# Substitutions in an antibody Fv directed at a primase-associated domain

The binder covered a largely helical surface of the target, a DNA primase/nucleoside triphosphatase C-terminal domain-containing protein. Exposed hydrophobic side chains lay there among lysines and arginines, bordered by loops and strands.

Target sequence: MVDEFIRNKIVKSPGAVLSQNEVYEKYKKFCCEQNEKAETKIWFGRKMNIFGFSSKQISKNERIYFDFLVAD

Starting Fv: VH: QVQLKESGPGLVAPSQSLSITCTVSGFSLTEYPVSWIRQPPGKGLEWLGVIDEVGDTEYNSAFLSRLSISKDNSKSQVFLKMNSLQTDDTAIYYCVRLDDEFSGVWGAGTTVTVSS VL: DVLMTQTPLSLPVSLGDQASISCRSSQSLDLGNLSAFLEWYLQKPGQSPQLLIYKASNRASGVPDRFSGSGSGTDFTLKINRVEAEDLGLYYCFQGLHPPPTFGGGTKLEIK

Co-folded model of the target and the binder:
Amino acid sequence: MVDEFIRNKIVKSPGAVLSQNEVYEKYKKFCCEQNEKAETKIWFGRKMNIFGFSSKQISKNERIYFDFLVAD
Amino acid sequence: QVQLKESGPGLVAPSQSLSITCTVSGFSLTEYPVSWIRQPPGKGLEWLGVIDEVGDTEYNSAFLSRLSISKDNSKSQVFLKMNSLQTDDTAIYYCVRLDDEFSGVWGAGTTVTVSS
Amino acid sequence: DVLMTQTPLSLPVSLGDQASISCRSSQSLDLGNLSAFLEWYLQKPGQSPQLLIYKASNRASGVPDRFSGSGSGTDFTLKINRVEAEDLGLYYCFQGLHPPPTFGGGTKLEIK
Repeated sequence: MVDEFIRNKIVKSPGAVLSQNEVYEKYKKFCCEQNEKAETKIWFGRKMNIFGFSSKQISKNERIYFDFLVAD
Repeated sequence: QVQLKESGPGLVAPSQSLSITCTVSGFSLTEYPVSWIRQPPGKGLEWLGVIDEVGDTEYNSAFLSRLSISKDNSKSQVFLKMNSLQTDDTAIYYCVRLDDEFSGVWGAGTTVTVSS
Repeated sequence: DVLMTQTPLSLPVSLGDQASISCRSSQSLDLGNLSAFLEWYLQKPGQSPQLLIYKASNRASGVPDRFSGSGSGTDFTLKINRVEAEDLGLYYCFQGLHPPPTFGGGTKLEIK
């Protein structure tokens, strides 16, 4: 489902910033709409990184993604 | 240089709890996930769980009810706790730093024997 | 869980022989159009496992070129061109793509 989420929901947008938690919640919503089980946040994050969407840690408990938005 | 070192109790009685500490050096626990893997005698390797950079955890469902992973970033330590030990929990326990591509750097392992 | 099946379980060789180890997974280890996410490890006696191959065919840093990996989907092979004494031990295939991560049962490379 991560590859389908990327294809259907991710829009490249230079300079955009989204929290990892926000992106993951949107991914879970996408999986729910498809009647599919979502991967856990850890596996989601690793697969996002494999597809070239790395997050960066900005504080003890917060990571962010750059250069994309998630379509509704 | 990147190193991971496990320290555990060696011998534990059945029904007691196991606590193992993984002390890391050469990297920050805020930058890399750390997983736990064990190797029972004469058996293959079993993945137990992971703690990520921000402290989120995931466990193998076979161990979910009795396994807890935590960390202290300032001490460069990752902790494994496992309750209700039985003799088949006898194994070498490893901590493993996960790199970006699923591969990792392994500790030397610590042997835990569960026996009366 | 993804079942990882290795064959053979024991592989007796003479030094200088070519060795070949098979790993089959119960699910595809491809991710979209990307390379297969299969790793090979060597565990020498008394040591922790060491990474040899990642993404099915890429040698890890410091691994001699006599080691090569191939395969995709569910079928994978590790080859050792000319076995040396330092190559003896337990070989494991591993997948971390589908939680929980799982290992093959191991192949013992040993002297005849």

All structures and binding outcomes described here were computed, not measured. Residues were numbered sequentially along each chain, and each trial was compared with the best design so far, called the working design.

## Trial 1: heavy threonine 57 to valine, light leucine 34 to isoleucine

With both substitutions in place, predicted binding was about the same as for the starting design, which was retained. Heavy Val57 in CDR-H2 grazed target Ile42, as threonine had. In CDR-L1, light Leu34 had rested against target Ile50 and Phe51, whereas isoleucine reached only Phe51.

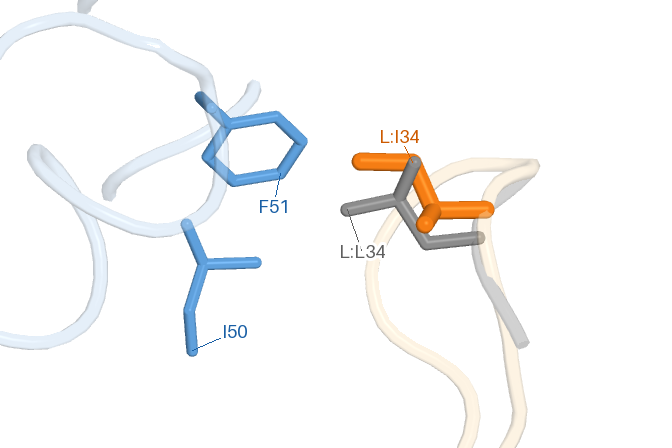
Light leucine 34 (gray) to isoleucine (orange), with target Ile50 and Phe51 in blue. Here and below, any dashes link polar atoms that lie close in one sampled model; the discussion ignores those that don't recur across predictions.

## Trial 2: heavy aspartate 100 to alanine

This CDR-H3 substitution yielded a tighter predicted binder, which became the working design. Aspartate had only brushed target Asn49, while alanine lightly touched Arg46, Asn49 and Ile50. A small nonpolar group may have been easier to accommodate beside Ile50 than a carboxylate, which is costly to remove from water.

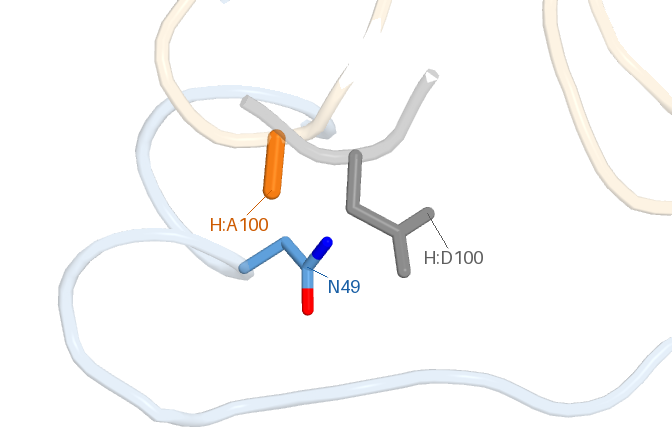
Heavy aspartate 100 to alanine, with target Asn49.

## Trial 3: light glycine 32 to leucine

As a result of this CDR-L1 substitution, computed affinity decreased, and glycine was kept. Glycine had scarcely met target Asp3. Leucine pressed against Asp3 and Phe51, but neighboring light Leu31 lost its contact with target Lys47, suggesting that the added side chain disturbed the loop.

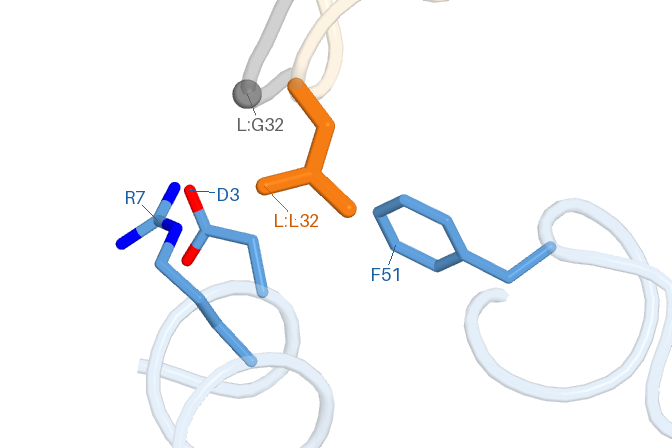
Light glycine 32 to leucine, with target Asp3, Arg7 and Phe51.

## Trial 4: light phenylalanine 37 to tryptophan

This CDR-L1 substitution produced weaker predicted binding and was discarded. Phenylalanine had lain against target Ile50, and tryptophan reached Arg46 as well. The added contact did not explain the decline, although the larger ring may have fitted less comfortably.

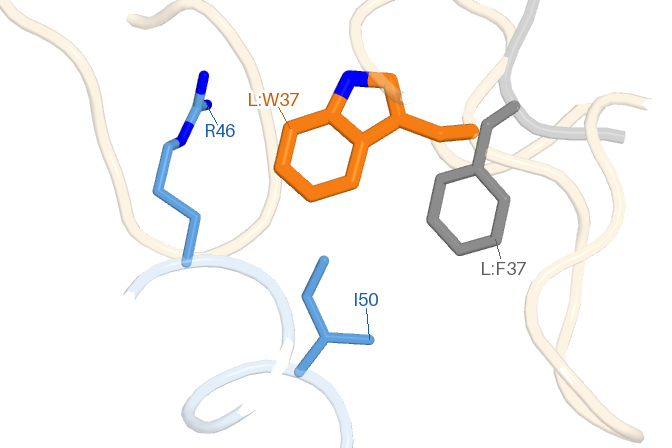
Light phenylalanine 37 to tryptophan, with target Arg46 and Ile50.

## Trial 5: light leucine 97 to lysine, light proline 101 to isoleucine

Per the model, this CDR-L3 pair probably lowered affinity sharply, and it was dropped. Light Leu97 had met target Lys47 through packing and a backbone hydrogen bond, while light Pro101 lay against target Trp43. The variant could not be placed reliably on the target. Repulsion between lysines and loss of proline's rigidity were both plausible causes.

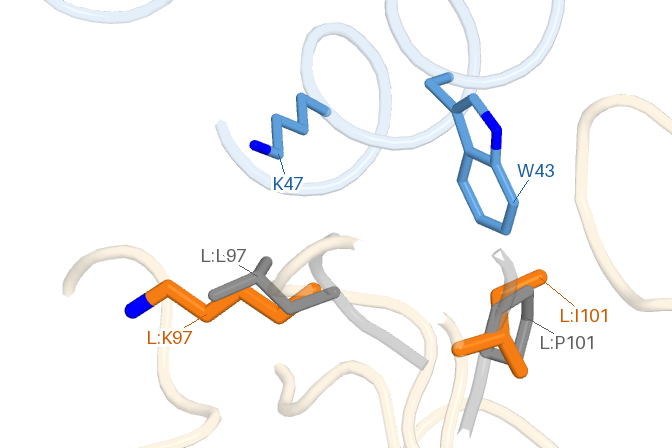
Light leucine 97 to lysine and proline 101 to isoleucine, with target Trp43 and Lys47.

## Trial 6: light glycine 32 to glutamine

This substitution seemed to hurt predicted binding, so glycine again remained. A faint contact with target Asp3 gave way to an equally faint one with Phe51. Light Leu31 once more lost target Lys47, and heavy Val54 lost target Asn61. Polar and nonpolar replacements had now both fared worse, implying that glycine's small size or backbone freedom mattered.

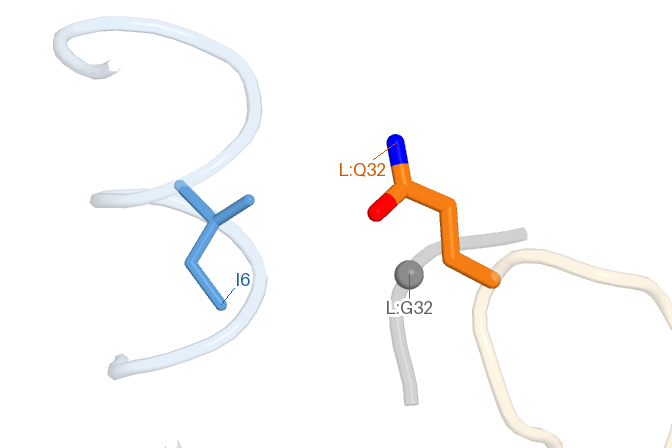
Light glycine 32 to glutamine, with target Ile6 and the earlier binder superposed on the new pose.

## Trial 7: heavy proline 33 to tyrosine, heavy leucine 98 to methionine

With these substitutions in place, modelled binding was stronger, and both entered the working design. In CDR-H1, proline had made no consistent contact, whereas tyrosine lay against target Ile42 and Arg46 and hydrogen-bonded to their backbones. In CDR-H3, the flexible methionine kept leucine's contact with target Arg46 and added Trp43.

Heavy Trp47 in the framework also met target Trp43, and heavy Ala100 settled against target Asn49 and Ile50. Heavy Val54 lost target Asn61, and heavy Asp56 lost its salt bridge to target Lys41. Closer central packing probably outweighed these losses, but neither substitution was tested alone.

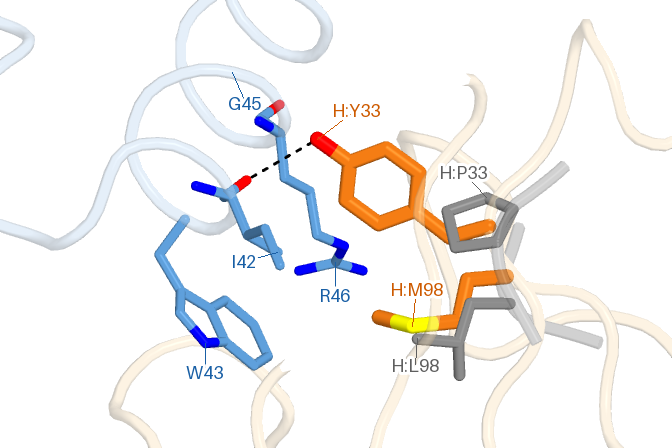
Heavy proline 33 to tyrosine and leucine 98 to methionine, with target Ile42, Trp43, Gly45 and Arg46.

## Trial 8: heavy tyrosine 33 to tryptophan, heavy valine 54 to alanine

This pair yielded a looser predicted binder and was set aside. Tryptophan contacted target Ile42, Trp43 and Arg46 without tyrosine's hydrogen bonds. In CDR-H2, alanine gave up valine's packing against target Arg63 and only skimmed Gln57 and Lys60. Heavy Thr30 and Trp47 also lost their contacts, although heavy Glu53 gained a salt bridge to target Arg63. Either substitution could have been responsible.

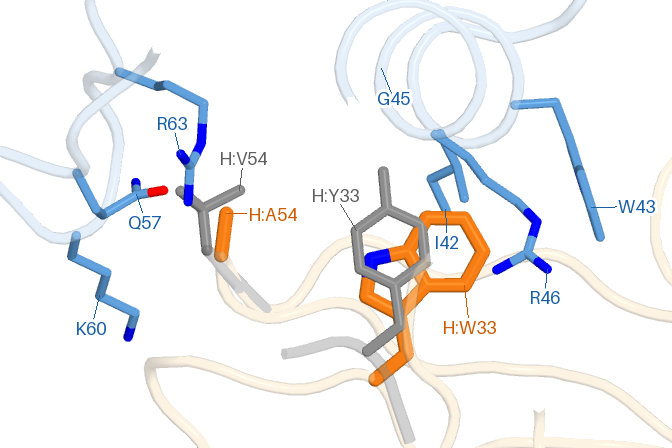
Heavy tyrosine 33 to tryptophan and valine 54 to alanine, with target Ile42, Trp43, Arg46, Gln57, Lys60 and Arg63.

## Trial 9: light glycine 96 to proline

After this CDR-L3 substitution, computed affinity held, and the working design was unchanged. The hydrogen bond to target Arg46 survived, presumably because it used the backbone carbonyl, which proline retains. Light Leu97 lost its hydrogen bond to target Lys47, while heavy Glu53 formed a salt bridge with target Arg63.

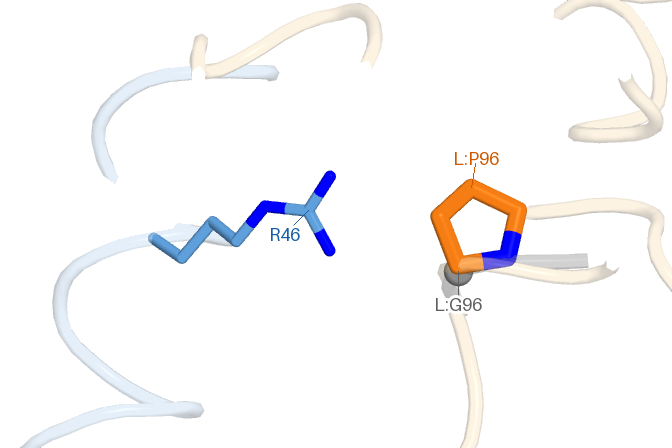
Light glycine 96 to proline, with target Arg46.

## Trial 10: light leucine 34 to glutamine, light proline 99 to aspartate

Together these produced much weaker predicted binding and were rejected. Glutamine lost leucine's contact with target Phe51. In CDR-L3, aspartate stayed against target Trp43, as proline had, and added a hydrogen bond to it. Heavy Met98 parted from target Arg46, and heavy Thr30 from target Gln57 and Arg63. Polar groups may have been poor partners for the two aromatic rings, though the effects were not separated.

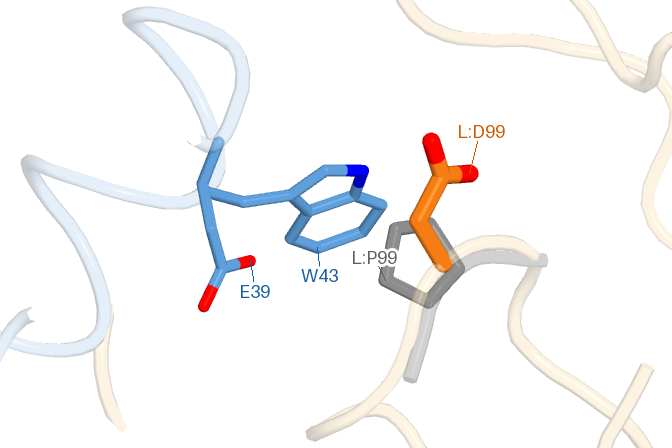
Light proline 99 to aspartate, with target Glu39 and Trp43.

## Trial 11: light glycine 32 to asparagine, light glycine 96 to tyrosine

According to the model, this pair probably lowered affinity, and both glycines were kept. Asparagine lay against target Phe51, while tyrosine preserved the backbone bond to target Arg46 and added packing with Trp43 and Arg46. Heavy Glu53 and Asp56 gained salt bridges, but heavy Thr30 lost its contacts and heavy Tyr33 its bond to target Ile42. The result matched earlier replacements of light Gly32, without excluding a cost from tyrosine.

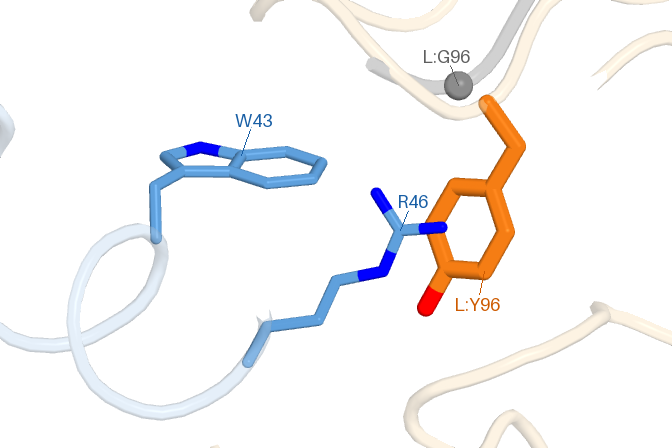
Light glycine 96 to tyrosine, with target Trp43 and Arg46.

## Trial 12: heavy tyrosine 33 to leucine

This substitution seemed neutral for predicted binding, and tyrosine stayed. Leucine merely grazed target Ile42, giving up the packing and hydrogen bonds with Ile42 and Arg46. Those contacts were apparently dispensable, hinting that the gain in trial 7 owed more to heavy Met98 or to removing proline.

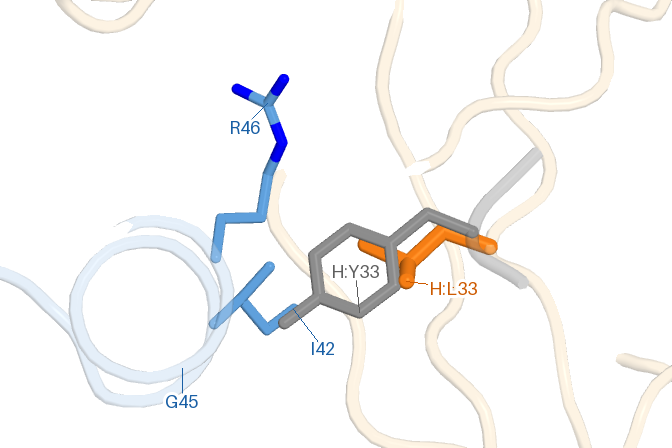
Heavy tyrosine 33 to leucine, with target Ile42, Gly45 and Arg46.

## Trial 13: heavy glutamate 58 to leucine, light proline 99 to valine

With this pair in place, predicted binding was weaker, and neither was adopted. Heavy Glu58 in CDR-H2 had hydrogen-bonded to target Thr40 and Trp43, whereas leucine could only rest against them. Valine preserved proline's contact with Trp43. Light Gly96 and Leu97 gained backbone bonds to target Trp43, but heavy Thr30 and Tyr33 lost bonds to target Arg63 and Arg46, respectively. The cost may have come from losing glutamate's bonds or loosening CDR-L3.

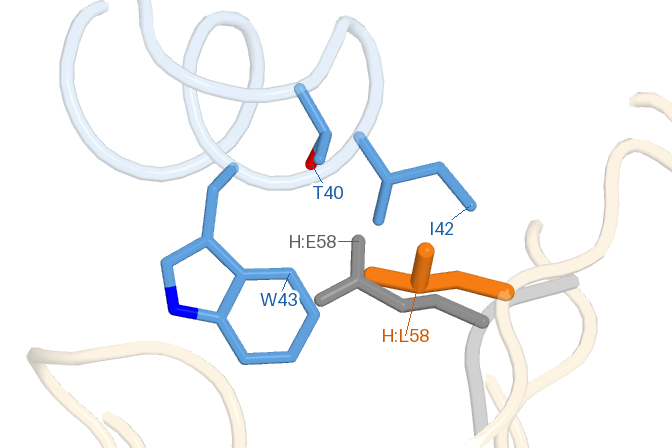
Heavy glutamate 58 to leucine, with target Thr40, Ile42 and Trp43.

## Trial 14: heavy aspartate 52 to lysine

This CDR-H2 substitution yielded a far looser predicted binder and was discarded. Aspartate had sat against target Ile42, and no dependable arrangement of the complex emerged with lysine. A longer, positive side chain near target Lys41 may have caused crowding or repulsion.

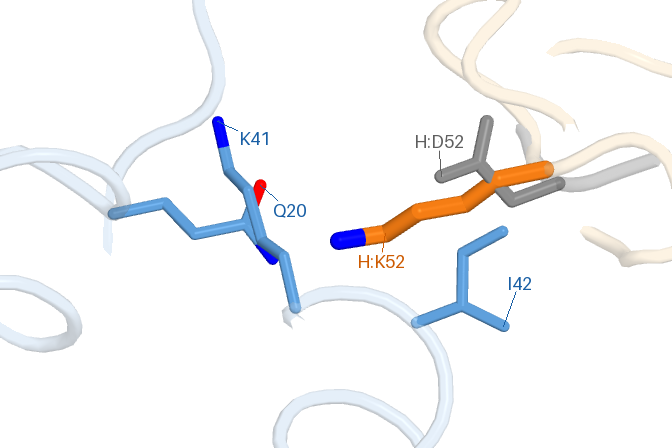
Heavy aspartate 52 to lysine, with target Gln20, Lys41 and Ile42.

## Trial 15: heavy tyrosine 33 to methionine, light leucine 34 to tyrosine

As a result of these substitutions, modelled affinity decreased, and the working design stood. Methionine kept the packing with target Ile42 and Arg46 but not the hydrogen bonds. Light Tyr34 met target Phe51 as leucine had, while heavy Trp47 lost target Trp43. Because heavy position 33 had tolerated leucine, the bulkier light Tyr34 was a plausible but unproven cause.

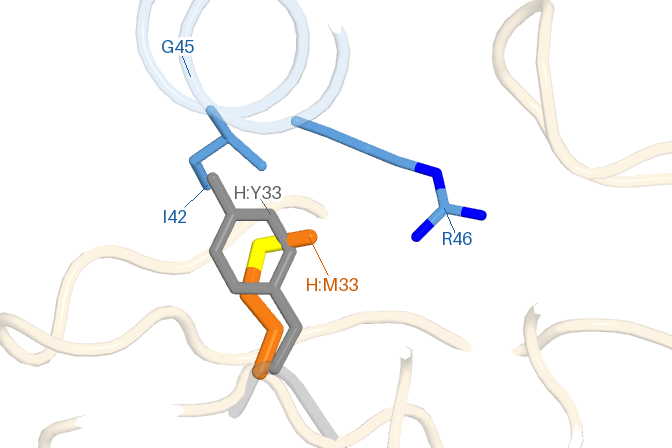
Heavy tyrosine 33 to methionine, with target Ile42, Gly45 and Arg46.

## Trial 16: heavy glutamate 53 to glutamine

This CDR-H2 substitution produced much tighter predicted binding and was carried forward. Glutamine lay against target Arg63, as glutamate had. Nearby, heavy Val54 regained target Asn61, and heavy Asp56 recovered its salt bridge to target Lys41. Removing a charge from this acidic loop may have eased internal repulsion and let it seat better, although the contacts alone did not explain so large a gain.

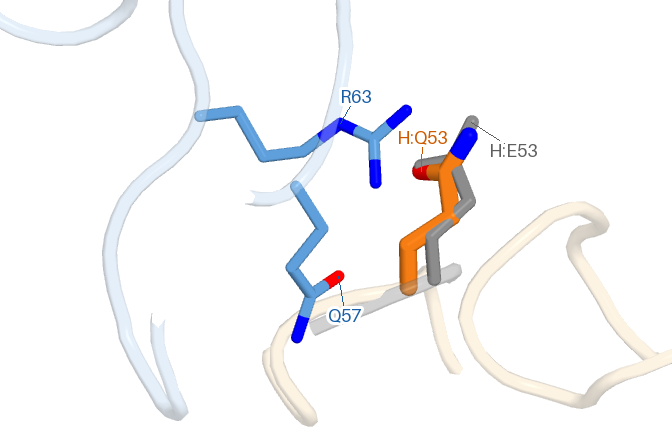
Heavy glutamate 53 to glutamine, with target Gln57 and Arg63.

## The final design

The best design came from trial 16 and was predicted to bind far better than the starting Fv. Its substitutions were all in the heavy chain: proline 33 to tyrosine, glutamate 53 to glutamine, leucine 98 to methionine and aspartate 100 to alanine.

Final Fv: VH: QVQLKESGPGLVAPSQSLSITCTVSGFSLTEYYVSWIRQPPGKGLEWLGVIDQVGDTEYNSAFLSRLSISKDNSKSQVFLKMNSLQTDDTAIYYCVRMDAEFSGVWGAGTTVTVSS VL: DVLMTQTPLSLPVSLGDQASISCRSSQSLDLGNLSAFLEWYLQKPGQSPQLLIYKASNRASGVPDRFSGSGSGTDFTLKINRVEAEDLGLYYCFQGLHPPPTFGGGTKLEIK

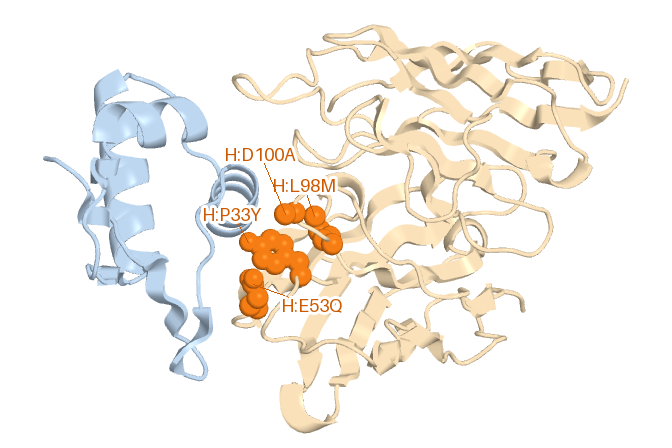
The final complex, with the target in pale blue, the binder in pale orange and the substituted side chains as orange spheres.

## What the predictions favored

The predictions favored nonpolar cover over the target's helical patch. Heavy Trp47 and Met98 and light Pro99 and Pro101 surrounded target Trp43. Heavy Ala100 and light Leu31, Leu34 and Phe37 covered target Ile50 and Phe51. Heavy Val50, Asp52 and Tyr33 met target Ile42, although leucine served about as well at position 33.

Polar groups suited the edges, where heavy Asp56 paired with target Lys41 and heavy Glu58 bonded to target Thr40 and Trp43. Yet this basic surface did not reward every acid, since neutral glutamine was preferred at heavy 53 and alanine at heavy 100.

The predictions disfavored replacing light Gly32, enlarging light Phe37 to tryptophan and, especially, placing lysine at heavy 52. Every pair that removed light Pro99 or Pro101 also fared worse, though neither was changed alone. Extra contacts were an unreliable guide, and the clearest gains from single substitutions came from removing a negative charge without adding bulk.